# Editing a minibinder against a DUF465 domain-containing protein

A phenylalanine stood out on the helical face of the target, a DUF465 domain-containing protein. Its ring lay among other nonpolar side chains, beside a stretch rich in acids and lysines. A 94-residue minibinder with four helices was modelled across both regions.

Target sequence: MFHEHRDIITKLKQENARFHKIFDRHNELDEEIIELEKNFAEQAEIEKKKKEKLKLKDEVYSLIMEYKNSQ

Starting binder sequence: SLSLSELQQELIDEFNFYNMMQDIDTDGSRVILYVLKSQPDFDFSDEGFDKVEKESAKLVKEEYGSEEDEKEQKEQFKVFKKMAKELFEEYLNQ

All structures and binding effects here were computed, not measured, and may be mistaken. Each round compared one edit to the binder with the reference, the best design up to that point, beginning with the starting sequence.

## Round 1: Q9E

Q9E placed an acid in the binder's first helix, where glutamine had only grazed target K13. The edit left predicted binding basically where it was, and the reference stayed. The glutamate found no lasting partner, which suggested that this position was too peripheral to exploit the nearby lysine.

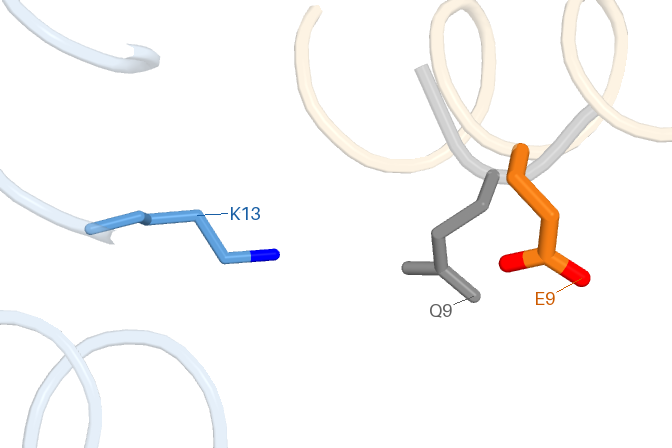
Q9E beside target K13, with the old side chain in gray, the new one in orange and the target in blue. Only one of the repeated predictions is pictured each time, with dashes for its possible hydrogen bonds; only those that persist from model to model count as bonds in the text.

## Round 2: D25Y

D25Y replaced a loop aspartate that formed a salt bridge with target K53 but lay near the like charge of target D30. Following the edit, the binder was expected to hold the target about as tightly as the reference, which was retained. Tyrosine made no persistent contact, so the lost attraction and the relieved repulsion may have roughly cancelled in this design.

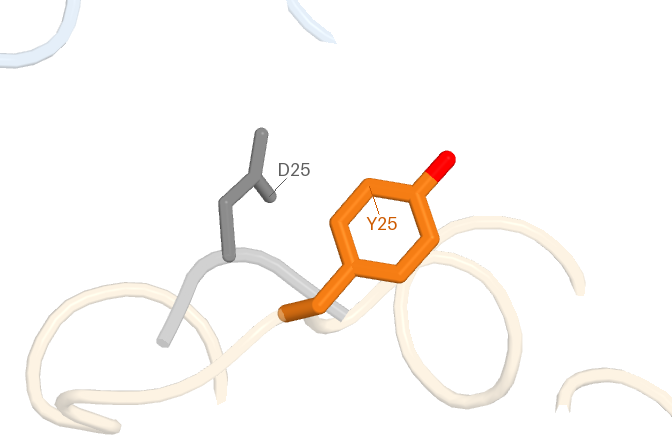
D25Y, with the old binder laid onto the new pose and no target residue near enough to draw.

## Round 3: M20E

M20E introduced a charge in the first helix, where methionine rested against target F23, H26 and V60. Under this edit, predicted affinity moved downward, so methionine stayed. The variant could not be placed reliably on the target, leaving its contacts unknown. A carboxylate would plausibly be costly to strip of water in such nonpolar surroundings.

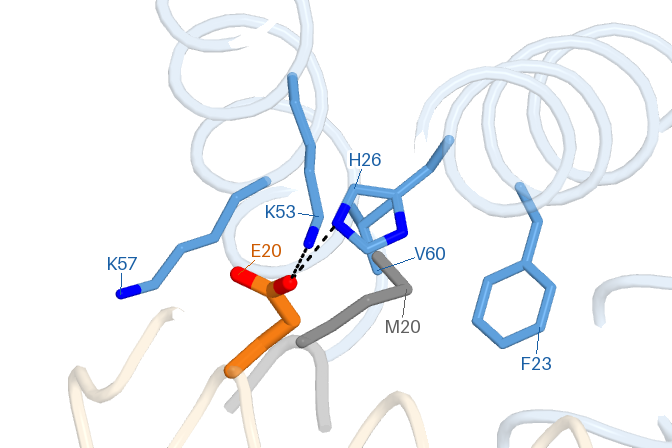
M20E with target F23, H26, K53, K57 and V60.

## Round 4: N16S

N16S shortened a first-helix residue that touched target F23 and hydrogen-bonded to its backbone. Once the binder acquired this edit, the complex was predicted to be more stable, and the variant became the reference. Serine still touched target F23 but gave up the hydrogen bond, while binder M20 gained contact with target K57. The smaller side chain may have let the helix settle more comfortably.

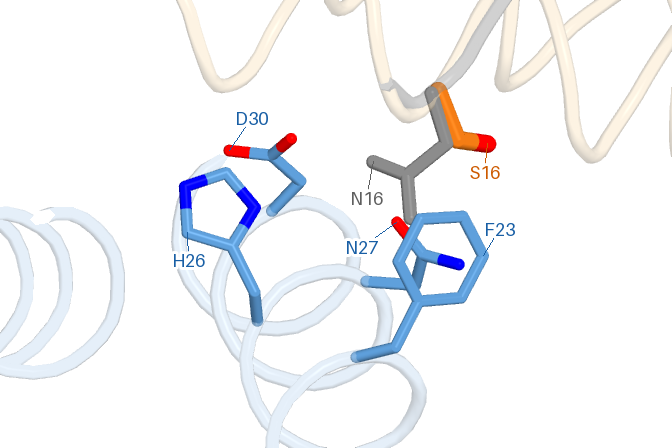
N16S with target F23, H26, N27 and D30.

## Round 5: E63L

E63L exchanged a third-helix glutamate, which lay against target K38, for a nonpolar residue. The edit pushed predicted binding upward, making N16S+E63L the reference. Leucine contacted both E37 and K38 of the target. It probably covered the hydrocarbon stems of these charged side chains while removing an acid from an already acidic neighborhood.

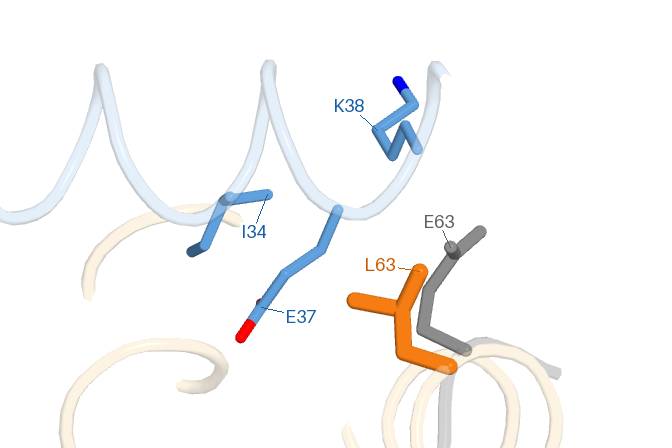
E63L with target I34, E37 and K38.

## Round 6: R30Y

R30Y replaced a second-helix arginine that lay along target D30, I33 and I34 and formed a salt bridge with target E37, despite the nearby positive charges of target K50 and K53. Following the edit, the binder was predicted to bind less tightly, and arginine was kept. Tyrosine touched target D30 and hydrogen-bonded to target K53, but this apparently did not make up for leaving the isoleucines and the glutamate.

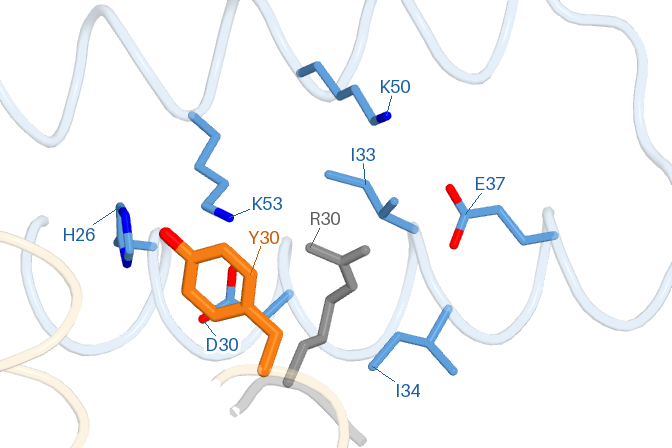
R30Y with target H26, D30, I33, I34, E37, K50 and K53.

## Round 7: D27N

D27N neutralized a second-helix aspartate that paired with target K50 but sat close to the acid of target E37. Under this edit, computed affinity rose, and N16S+D27N+E63L became the reference. Asparagine only brushed those residues. Elsewhere, binder D23 gained a salt bridge to target K57, while binder R30 lost its bridge to target E37. Relief of the repulsion between acids may have outweighed the pairings given up.

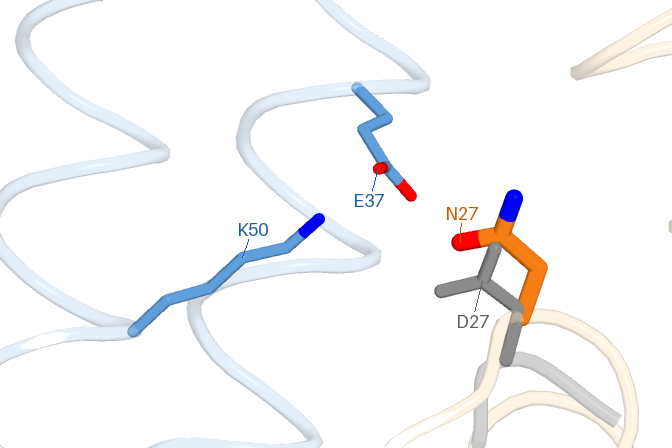
D27N with target E37 and K50.

## Round 8: D13A

D13A trimmed a first-helix aspartate that formed a salt bridge with target K13 and leaned on target F23. With alanine in place, the modelled complex was less stable, and the edit was dropped. Contact with the phenylalanine survived, pointing to the missing salt bridge as the likely cost.

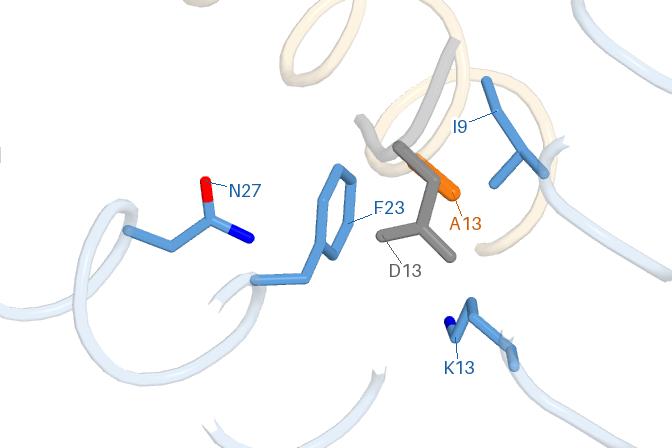
D13A with target I9, K13, F23 and N27.

## Round 9: M20N

M20N substituted a short amide for the methionine, which in this reference touched target F23, H26, K57 and V60 and made a backbone hydrogen bond to target Y61. The edit pushed predicted binding sharply downward and was not kept. Asparagine hydrogen-bonded to target H26 but left the other partners, and neighboring binder M21 lost target I64. A polar bond seemed a poor exchange for broad nonpolar packing.

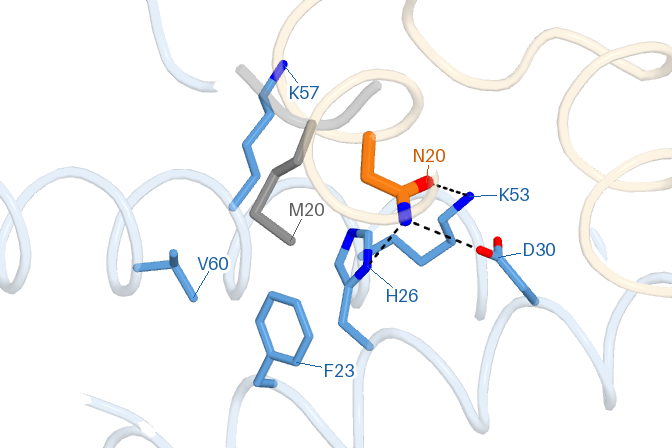
M20N with target F23, H26, D30, K53, K57 and V60.

## Round 10: M20R

M20R put a long, positive side chain where the same methionine reached from target F23 to V60. Following the edit, the binder was expected to bind far less tightly, and the reference stood. Arginine retained target F23, H26 and K57 and hydrogen-bonded to the histidine, but missed target V60. Length alone appeared insufficient, perhaps because the charged tip suited neither the nonpolar patch nor the adjacent lysine.

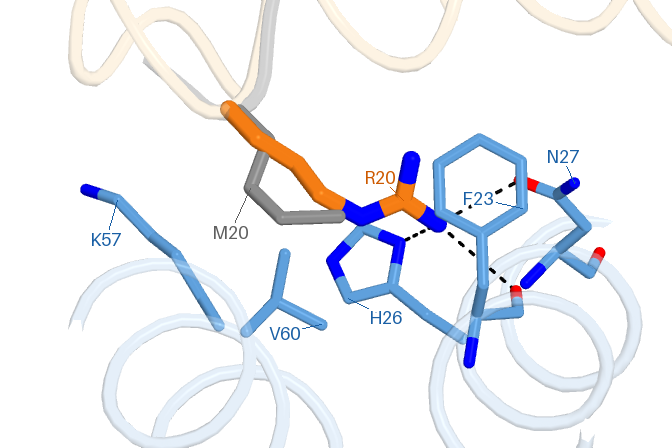
M20R with target F23, H26, N27, K57 and V60.

## Round 11: M20D

M20D placed a short acid in the methionine's seat among target F23, H26, K57 and V60. When the binder acquired it, the predicted complex became much less stable, so methionine remained. Aspartate hydrogen-bonded to target H26 and touched target K57, but reached neither nonpolar partner. Together, the variants at this position suggested a need for a hydrophobic side chain.

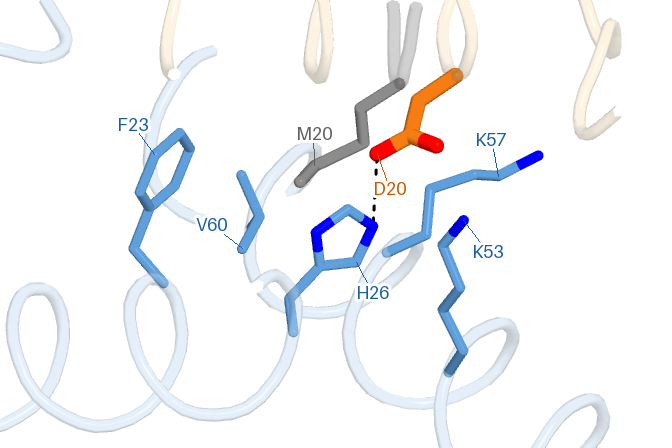
M20D with target F23, H26, K53, K57 and V60.

## Round 12: R30L

R30L removed the charge of an arginine that now rested on target D30 and I33, still near target K50 and K53. The edit drove predicted binding downward and was set aside. Leucine kept only target D30. Escaping the lysines apparently did not compensate for losing the reach to target I33 and a positive charge beside the target's acids.

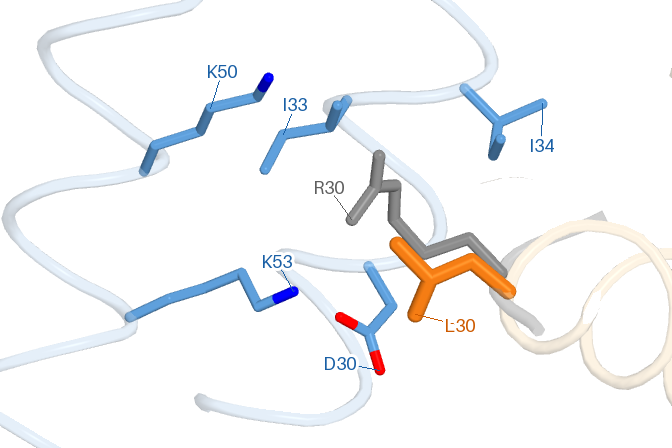
R30L with target D30, I33, I34, K50 and K53.

## Round 13: R30S

R30S put a small hydroxyl-bearing residue where arginine spanned target D30 and I33. Following the edit, modelled binding was looser, and the reference was unchanged. Serine hydrogen-bonded to target D30 but was probably too short to replace the arginine's packing.

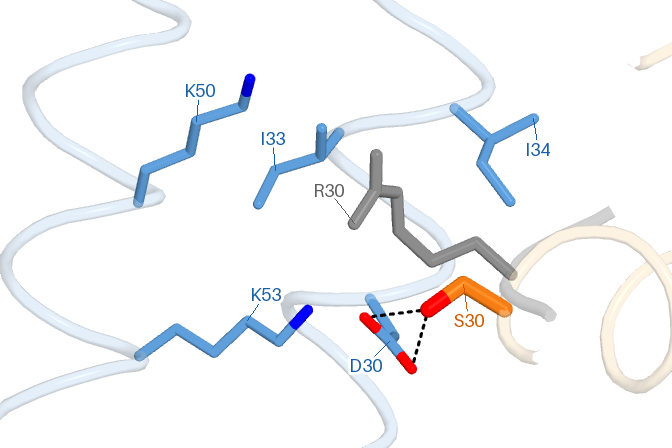
R30S with target D30, I33, I34, K50 and K53.

## Round 14: R30A

R30A cut the side chain lying on target D30 and I33 back to a methyl group. Under this edit, predicted affinity fell, and arginine again stayed. Alanine made only glancing contact with target D30 and I34. Although alanine generally favors helices, it likely left too much of this surface uncovered.

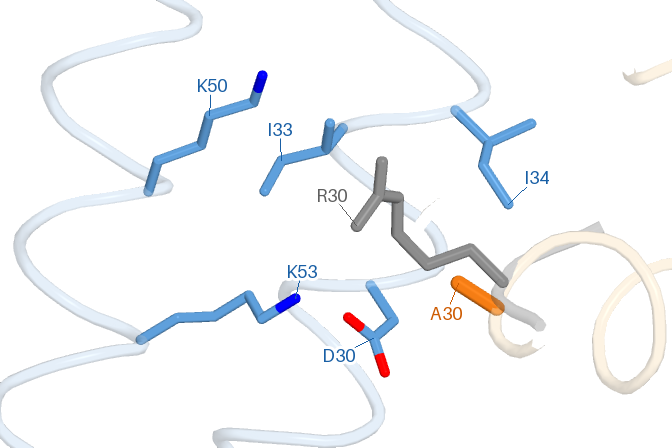
R30A with target D30, I33, I34, K50 and K53.

## Round 15: V31I

V31I enlarged a second-helix valine that scarcely reached target I34. With the edit in place, the complex was computed to be less stable, so valine was retained. Isoleucine did settle against target I34, but neighboring binder R30 lost target I33 while gaining a salt bridge to target D30. The extra bulk may have displaced the arginine, though the contacts did not clearly explain the result.

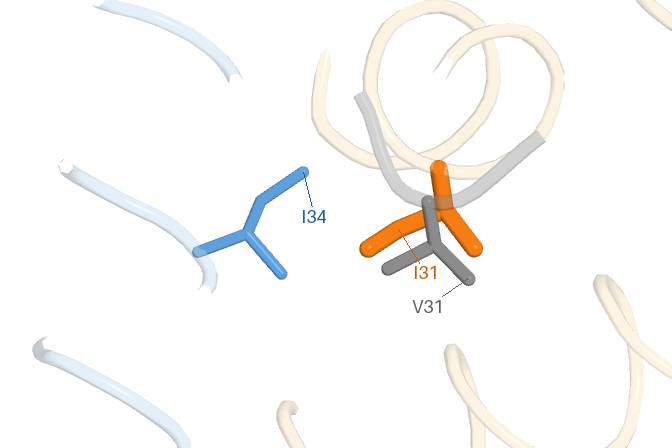
V31I with target I34.

## Round 16: R30Y

R30Y was repeated in the reference carrying D27N, where arginine touched target D30 and I33. The edit pushed predicted binding steeply downward and was discarded. Tyrosine again lay against target D30 and K53 and missed target I33. Salt bridges from binder E14 to target R6 and from binder D23 to target K57 also disappeared, suggesting that the ring disturbed the wider fit.

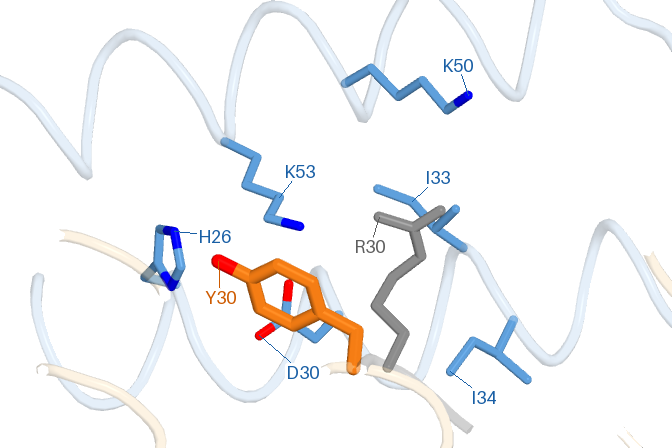
R30Y with target H26, D30, I33, I34, K50 and K53.

## Round 17: N27Y

N27Y introduced an aromatic ring where the binder's asparagine lightly touched target E37 and K50. Following the edit, the binder was predicted to hold the target much less tightly, and asparagine was kept. Tyrosine merely skimmed target K50, while binder R30 lost target I33 and binder L63 lost target E37. Neutrality alone seemed insufficient here, since a bulky residue could unsettle nearby packing.

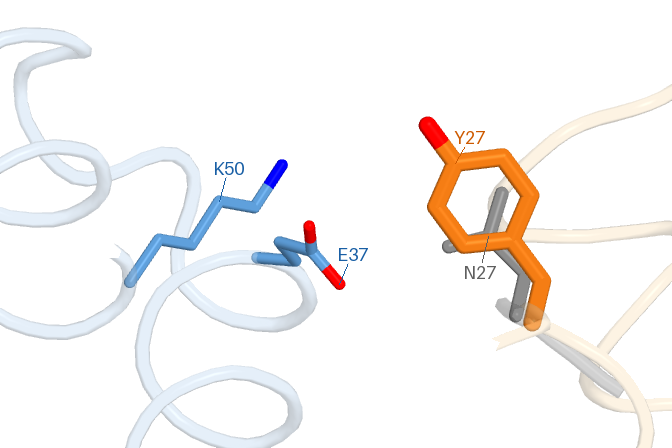
N27Y with target E37 and K50.

## Round 18: R30I

R30I placed a branched hydrocarbon where arginine met target D30 and I33. Under this edit, computed affinity moved downward, leaving the reference in place. Isoleucine contacted target D30 and I34 but, like every other replacement here, missed target I33. Arginine's reach, its charge or both probably mattered.

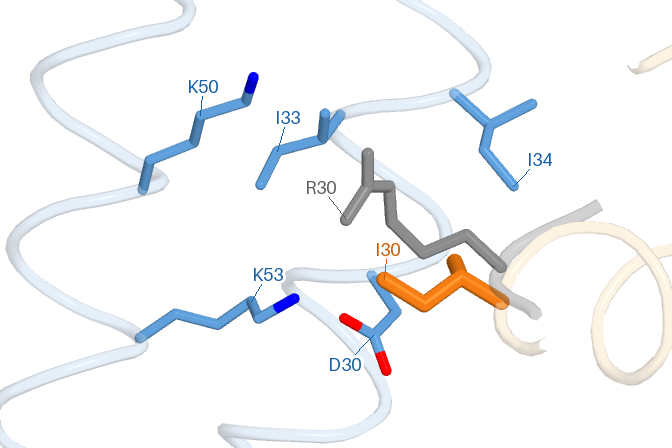
R30I with target D30, I33, I34, K50 and K53.

## Round 19: D25N

D25N neutralized the loop aspartate that paired with target K53 near target D30. Once the binder acquired the edit, the complex was expected to be less stable, and aspartate stayed. Asparagine had no durable contact, and binder M21 and R30 lost target I64 and I33, respectively. D25Y had removed the same salt bridge with little predicted effect in the starting design, so the changed background or these indirect losses may have made the difference.

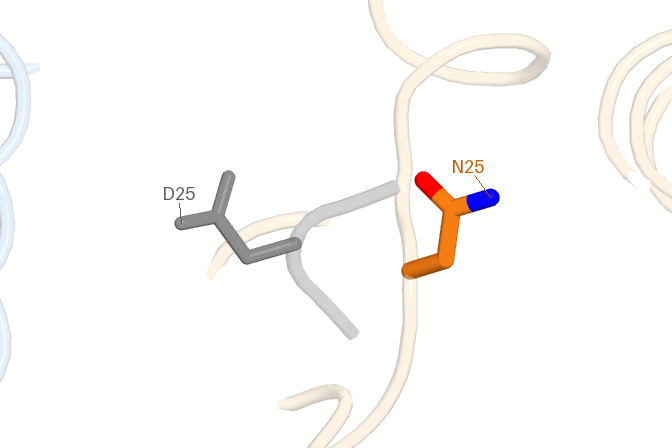
D25N, with the old binder laid onto the new pose and no target residue within drawing range.

## The resulting design

The best design carried N16S+D27N+E63L. Its predicted binding was far better than that of the start, and its interface was modelled with confidence. In that model, binder S16 hydrogen-bonded to target N27, and binder L63 lay against target I34, E37 and K38.

Final binder sequence: SLSLSELQQELIDEFSFYNMMQDIDTNGSRVILYVLKSQPDFDFSDEGFDKVEKESAKLVKELYGSEEDEKEQKEQFKVFKKMAKELFEEYLNQ

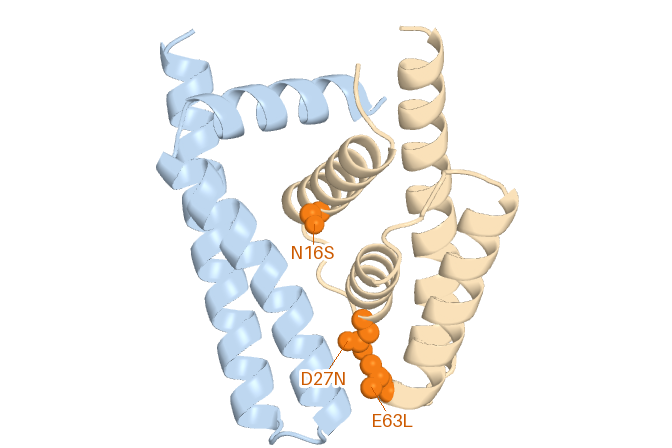
The whole final complex, with the target in pale blue, the binder in pale orange and the side chains that differ from the start as orange spheres.

## What this target wanted from a binder

The predictions favored a nonpolar center, with binder M20 covering target F23, H26 and V60. Binder F17 and M21 extended that packing toward target I9, Y61 and I64, although neither was varied. Also untested were binder Y34, K37 and Y64 along the target's acidic stretch, and the binder's fourth helix against target F2, H3 and R6.

Around the center, the predictions favored a long, positive arginine at binder position 30, an acid at 13 facing target K13 and, in the final background, an acid at 25 facing target K53. They preferred a small serine at binder position 16, a compact neutral amide at 27 and a nonpolar leucine at 63.

The changes to avoid, on these predictions, were polar or charged residues at binder position 20, shorter or aromatic residues at 30, added bulk at 27 or 31, and acids at 27 or 63 beside target E37.